Side-chain recognition between a minibinder and a DinB family protein

The surface covered by the binder was a helical face of a DinB family protein from Pseudomonadota. It held a cluster of histidines and was bordered by loops offering nonpolar side chains, exposed backbone and an arginine.

Target sequence: MNAKVYSAAATLPADALNAHRGAFFGSILGTLNHIVAGDTIWLQRYQGHPTTFFALAPMRDIATPTGLTHIYSDDLEVLREHRARLDAIIEALAAECSDDDLAQPVTYKSARGAFRKKFGSLLLHFFNHQTHHRGQVSTLLTQSGVDIGVTDLIVSIPDEP

Starting binder sequence: GPSAPEILFDLYDKVKNAKDPAEQQRYLEEFKRKLDGFVAAGDPQVSTIEKEDFLDFLALVPR

This is the structural model for those sequences.
Amino acid sequence: MNAKVYSAAATLPADALNAHRGAFFGSILGTLNHIVAGDTIWLQRYQGHPTTFFALAPMRDIATPTGLTHIYSDDLEVLREHRARLDAIIEALAAECSDDDLAQPVTYKSARGAFRKKFGSLLLHFFNHQTHHRGQVSTLLTQSGVDIGVTDLIVSIPDEP
Amino acid sequence: GPSAPEILFDLYDKVKNAKDPAEQQRYLEEFKRKLDGFVAAGDPQVSTIEKEDFLDFLALVPR
Repeated sequence: MNAKVYSAAATLPADALNAHRGAFFGSILGTLNHIVAGDTIWLQRYQGHPTTFFALAPMRDIATPTGLTHIYSDDLEVLREHRARLDAIIEALAAECSDDDLAQPVTYKSARGAFRKKFGSLLLHFFNHQTHHRGQVSTLLTQSGVDIGVTDLIVSIPDEP
Repeated sequence: GPSAPEILFDLYDKVKNAKDPAEQQRYLEEFKRKLDGFVAAGDPQVSTIEKEDFLDFLALVPR
């Protein structure tokens, strides 16, 4: 999914990627940076899990966002590299995580207070957040005349014998 | 007039840039009230996802 979105965005010039188009985060790049920032906050929160996941160790080298509109980069290819680093961490976490880990609570804080929620449920929210904002990016790309192709997950799921 | 995202981003910035804790608390209370109001009213641009985004990042603002 991320590869298709970033490849489609790469067909646009920098001023089109940065143009405010009335989207919640303004522009295509603004929304892509937000997805990276949101993923970063949650991956940092997951370190509050009772298991110390080796997959999360590289997060110490990832900058904490300074705010809701944090910009990791205004250069799409630099942002793509950052996205790829996070995707590698997420894939490693998924490979390391057991069924028992999914059932364990993560303790974290938000502006509403402290929470303790099942890790598996938080992962569902994590991916739902990505899909929600990726949908916003898809709309902006379509409005800019870019066809991002097939993004339906069912097409990518292999048939079982 | 201003859209729900414009109102919310303005209040978010005011919370972030407040000069003292009392001013910050006043903007924070207004921000939370407006945010809950837009979600409850079914604003087309402010879903529960955007609400949780604001709350997640607002936690990063020093108090």

The 63-residue binder laid its third helix across this face, near target H34, H129, H132 and H133. Its first helix met the target loops bearing F24 and L68, and its second reached the loop bearing A111 and R112. Each mutant was made from, and compared with, the working design, meaning the best one found up to that point. All structures and binding effects described here were computed predictions, and none was an experimental observation.

1. D53P replaced an aspartate in binder helix 3 that lay against target H34 and hydrogen-bonded to H34, H129 and H133. The mutant was predicted to bind worse and was set aside. It could not be placed reliably on the target. Proline probably both removed the bonds to the histidines and disturbed the helix.

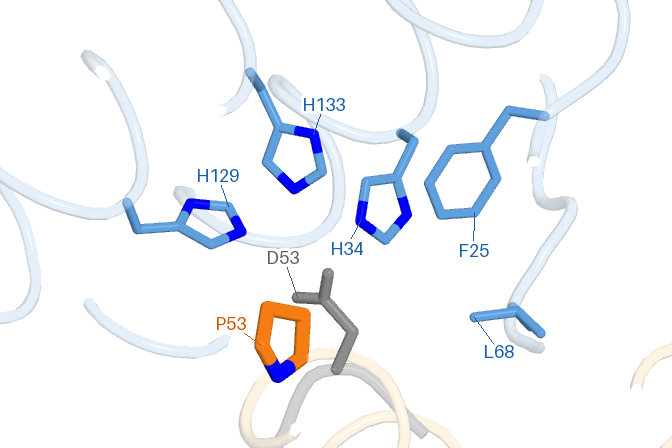
D53P is shown with the old side chain in gray, the new one in orange, and target residues including H34, H129 and H133 in blue. Dashes in these pictures mark polar contacts in a single prediction; some don't hold up in repeat predictions, and the text doesn't count them.

2. F54R put arginine in place of a helix 3 phenylalanine that rested on target F24 and L68. The edit was predicted to be harmful, and the starting design stayed. No dependable bound structure emerged, but a charged group was presumably a poor partner for these nonpolar side chains.

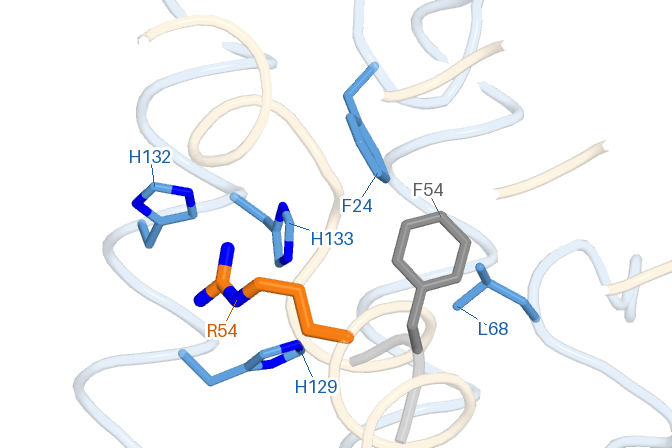
F54R is overlaid on the earlier design's pose, near target F24, L68, H129, H132 and H133.

3. L58F enlarged a helix 3 leucine that touched target A111. Predicted binding was about the same, so leucine was retained. The ring also touched only A111, suggesting that the extra bulk found nothing further to engage.

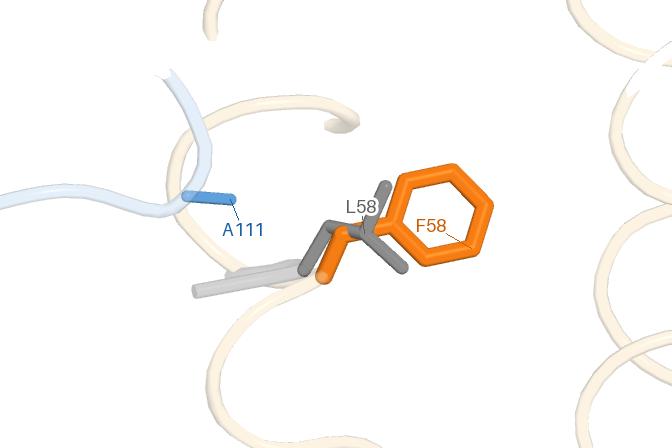
L58F is shown beside target A111.

4. K32F exchanged a helix 2 lysine, hydrogen-bonded to the backbone of target A111, for phenylalanine. This mutant was predicted to bind better and became the working design. The ring lay against target A111 and R112, while binder R63 picked up a hydrogen bond to the A111 backbone. Covering this loop with a broad nonpolar face was probably worth more than the lysine's bond.

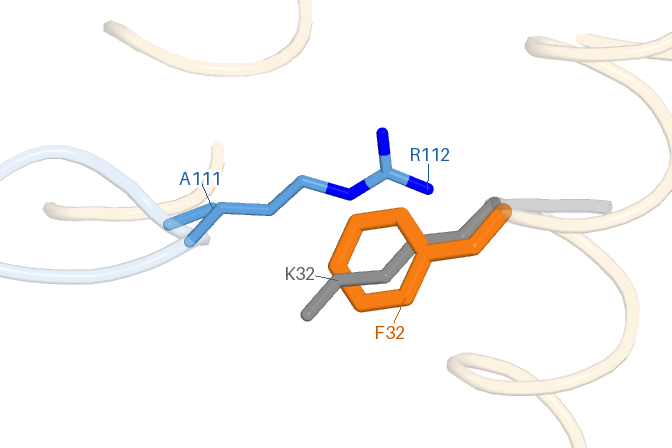
K32F is shown with target A111 and R112.

5. K51Y removed a helix 3 lysine that sat close to the like charge of target R112. The edit was predicted to be very harmful and was dropped. The modelled placement was uncertain, and the earlier contacts did not explain the loss, since relieving a repulsion would ordinarily be expected to help.

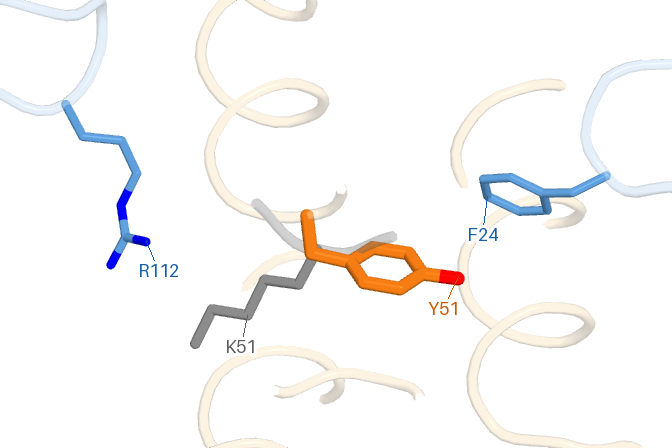
K51Y appears with target F24 and R112.

6. D36Y substituted tyrosine for the helix 2 aspartate that formed a salt bridge with target R112. Predicted to bind far worse, the mutant was discarded. It had no trustworthy bound arrangement. Loss of the charge pair was a likely cause, although this edit alone could not separate that from the added bulk.

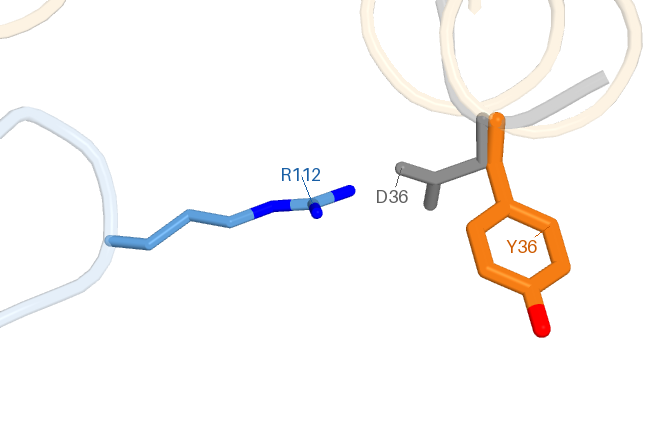
D36Y is superimposed on the earlier design's pose beside target R112.

7. F54M gave the binder a methionine where the helix 3 phenylalanine had met target F24 and L68. The edit was predicted to be helpful and was carried forward with K32F. Methionine kept those partners and also reached target F25. Elsewhere, binder L8 settled against target F24, and binder Q45 regained a hydrogen bond to the backbone of target G22. Unlike arginine, methionine preserved the nonpolar character of the site, and its flexibility may have allowed a closer fit.

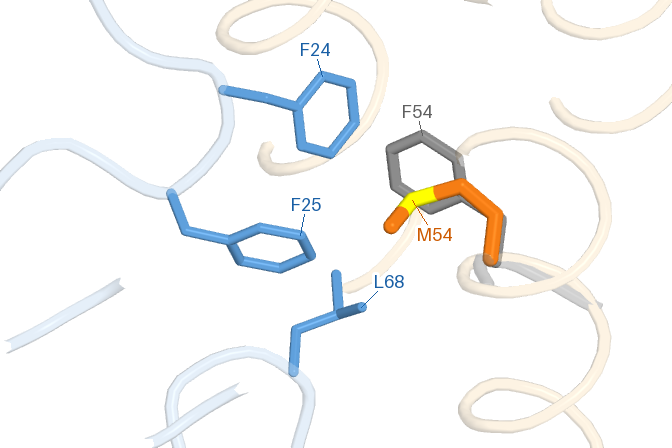
F54M is shown among target F24, F25 and L68.

8. F9H altered a helix 1 phenylalanine in contact with target F24, F25, L68 and T69. The mutant was predicted to bind better and took over as the working design. Histidine still lay against F24, F25 and L68 and added a hydrogen bond to the F24 backbone. The T69 contact disappeared, as did that between binder M54 and target F25. A ring able both to pack and to bond to the loop backbone apparently outweighed these losses.

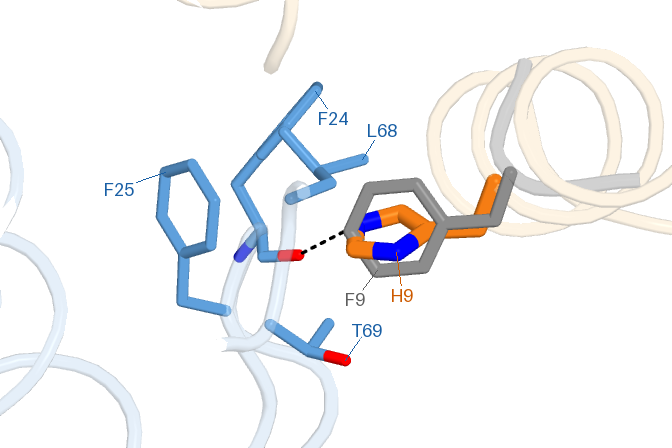
F9H is shown with target F24, F25, L68 and T69.

9. L60F introduced a ring near the end of helix 3, where leucine touched target I41 and P65. The prediction was for worse binding, and leucine stayed. Phenylalanine kept I41 but traded P65 for target T64. Binder L8 and Y12 lost their packing against target F24 and G67 respectively, and binder K16 lost a hydrogen bond to the backbone of target T66. The larger group may have shifted the binder enough to loosen helix 1.

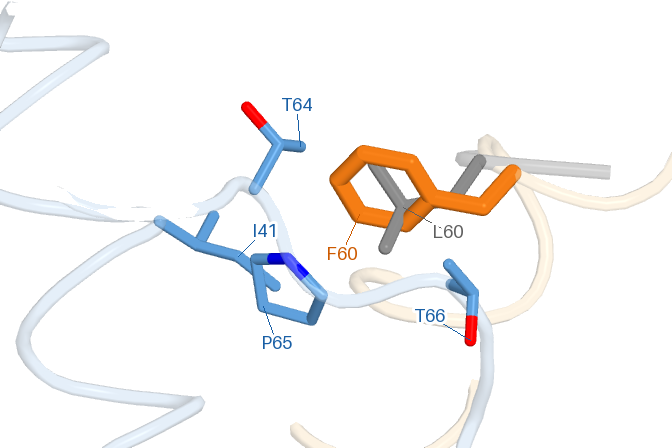
L60F appears alongside target I41, T64, P65 and T66.

10. F57Y added a hydroxyl to the helix 3 ring nestled among target H34, A37, G38, I41, P65, G67 and L68. The edit was predicted to be harmless but no improvement, and was not adopted. Tyrosine hydrogen-bonded to H34 and reached target F25 while leaving G38 and P65. Nearby contacts were reshuffled: binder I49, for example, gained target H133, while binder L55 lost its backbone hydrogen bond with target A111. The gains and losses seemed to cancel.

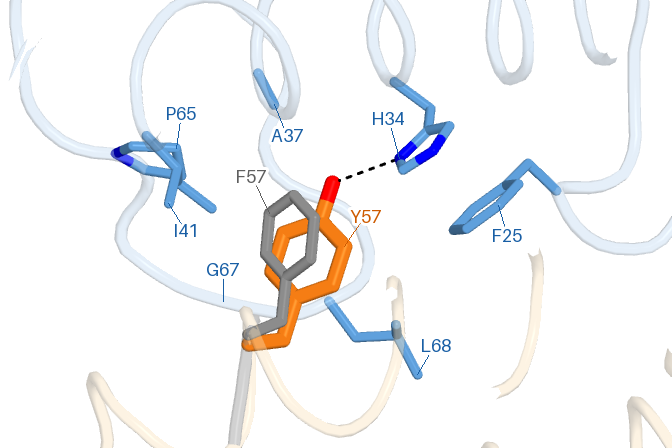
F57Y is shown among target F25, H34, A37, I41, P65, G67 and L68.

11. E50R reversed the charge of a helix 3 glutamate that leaned on target F24 and H132 and hydrogen-bonded to H132 and Q136. The mutant was predicted to bind far worse and went no further. Its position on the target was unresolved. The longer, positive arginine probably could not stand in for glutamate as a hydrogen-bond acceptor.

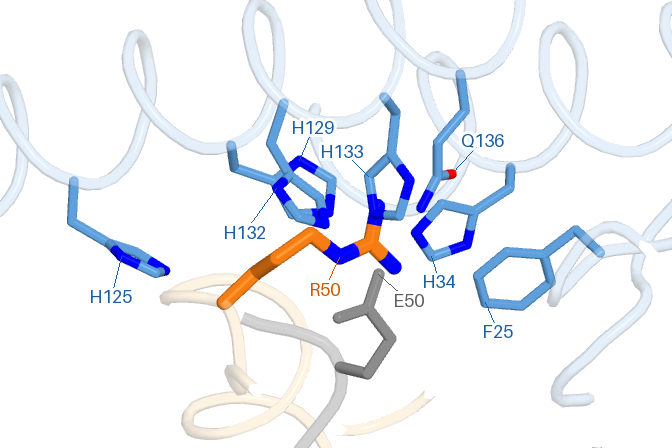
E50R is laid onto the earlier design's pose, with target residues including H129, H132, H133 and Q136.

12. F32K restored the original lysine in helix 2, removing the ring that covered target A111 and R112. The reversal was predicted to be harmful, so phenylalanine remained. Lysine found no lasting partner. Binder E52 replaced D36 in the salt bridge to target R112, binder K51 no longer lay near that arginine, and binder L55 lost its backbone bond with target A111. The ring had probably helped to hold this loop in register.

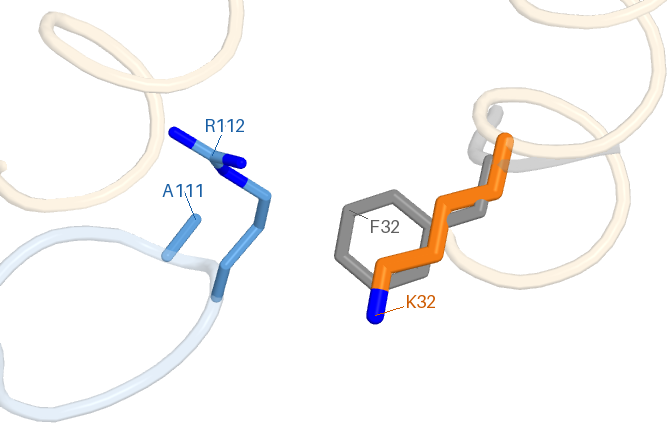
F32K is shown next to target A111 and R112.

13. D56Q placed a neutral amide where a helix 3 aspartate had hydrogen-bonded to target W42 and pressed against target R45 in a salt bridge. This edit was predicted to be very harmful and was not kept. The complex could not be modelled with confidence. Glutamine can still form hydrogen bonds, so the missing charge or the extra length was the likely problem.

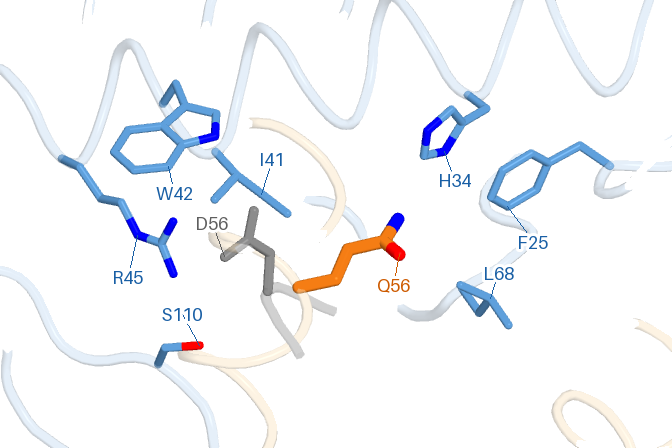
D56Q is overlaid on the earlier design's pose, with target residues including I41, W42 and R45.

14. F32I swapped the helix 2 ring lying on target A111 and R112 for a smaller, branched side chain. The mutant was predicted to bind worse, leaving the working design unchanged. Isoleucine only grazed R112. Together with the lysine result, this suggested that the site called for the reach and flat face of a ring, beyond simple nonpolar character.

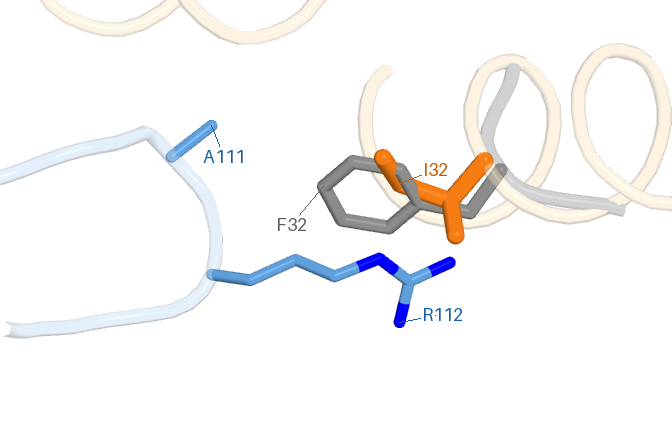
F32I appears with target A111 and R112.

15. L35G removed the side chain of a helix 2 leucine that had no persistent contact with the target. Far worse binding was predicted, and the edit was rejected. Glycine likewise had no regular partner, while binder L8 lost target F24 and binder L60 gained target T64. These small shifts hardly explained so large an effect. Glycine may instead have weakened the helix or the binder's internal packing.

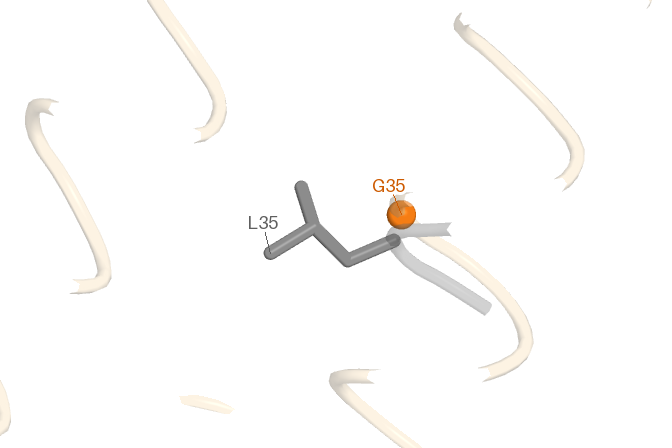
L35G is shown with no target residue near enough to be drawn.

16. I49H changed a helix 3 isoleucine that rested against target H132. The edit was predicted to be very harmful, and isoleucine was retained. The new histidine also rested against H132, so the contacts offered no explanation. Possibly a polar ring was costly to bury there without a hydrogen-bond partner.

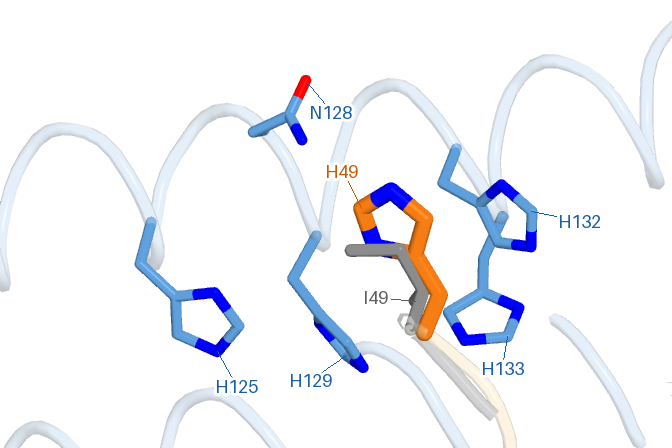
I49H is shown with target H125, N128, H129, H132 and H133.

17. D36A trimmed the helix 2 aspartate that paired with target R112. The mutant was predicted to bind far worse and was set aside. No reliable placement was found for it. Because small alanine and bulky tyrosine fared alike, the lost salt bridge was the simplest inference for both.

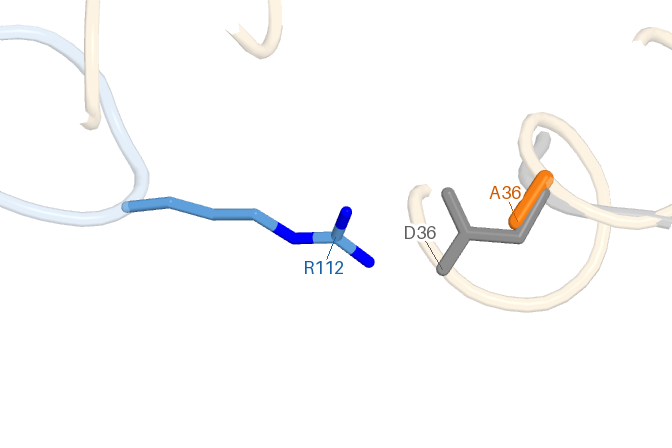
D36A is laid onto the earlier design's pose next to target R112.

18. K16Q neutralized a helix 1 lysine that hydrogen-bonded to the backbone of target T66. The edit was predicted to be harmless, with binding about unchanged, and the working design kept lysine. Glutamine made the same bond, suggesting that a neutral donor served as well as a charged one.

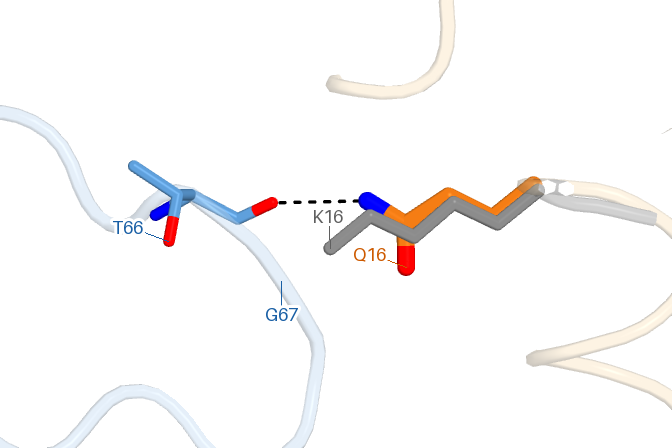
K16Q is shown beside target T66 and G67.

The best design overall was mutant 8, which combined F9H, K32F and F54M. It was predicted to bind far better than the starting design, and its interface was modelled with confidence.

Final binder sequence: GPSAPEILHDLYDKVKNAKDPAEQQRYLEEFFRKLDGFVAAGDPQVSTIEKEDMLDFLALVPR

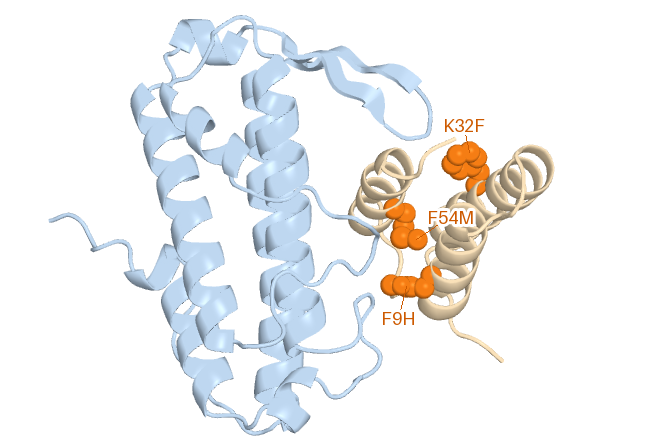
The whole final complex is shown with the target in pale blue, the binder in pale orange, and the side chains changed by F9H, K32F and F54M as orange spheres.

Taken together, the predictions favored a binder anchored by acidic side chains: E50 facing target H132 and Q136, D53 in the target's histidine cluster, D56 against target W42 and R45, and D36 paired with target R112.

Around these anchors, they favored side chains fitted to the target's loops. Binder position 32 did best with an aromatic ring over target A111 and R112, position 54 with a flexible nonpolar chain against target F24 and L68, and position 9 with a ring that could also bond to the backbone of target F24. Other binder positions allowed some choice: phenylalanine or tyrosine in the pocket around 57, leucine or phenylalanine at 58, and lysine or glutamine at 16.

The predictions argued against replacing any of the acidic anchors, and against giving the binder a positive charge at 54, a larger ring at 60, histidine at 49 or tyrosine at 51. They also disfavored helix-weakening proline and glycine where these were tried, even at binder L35, which made no lasting contact with the target.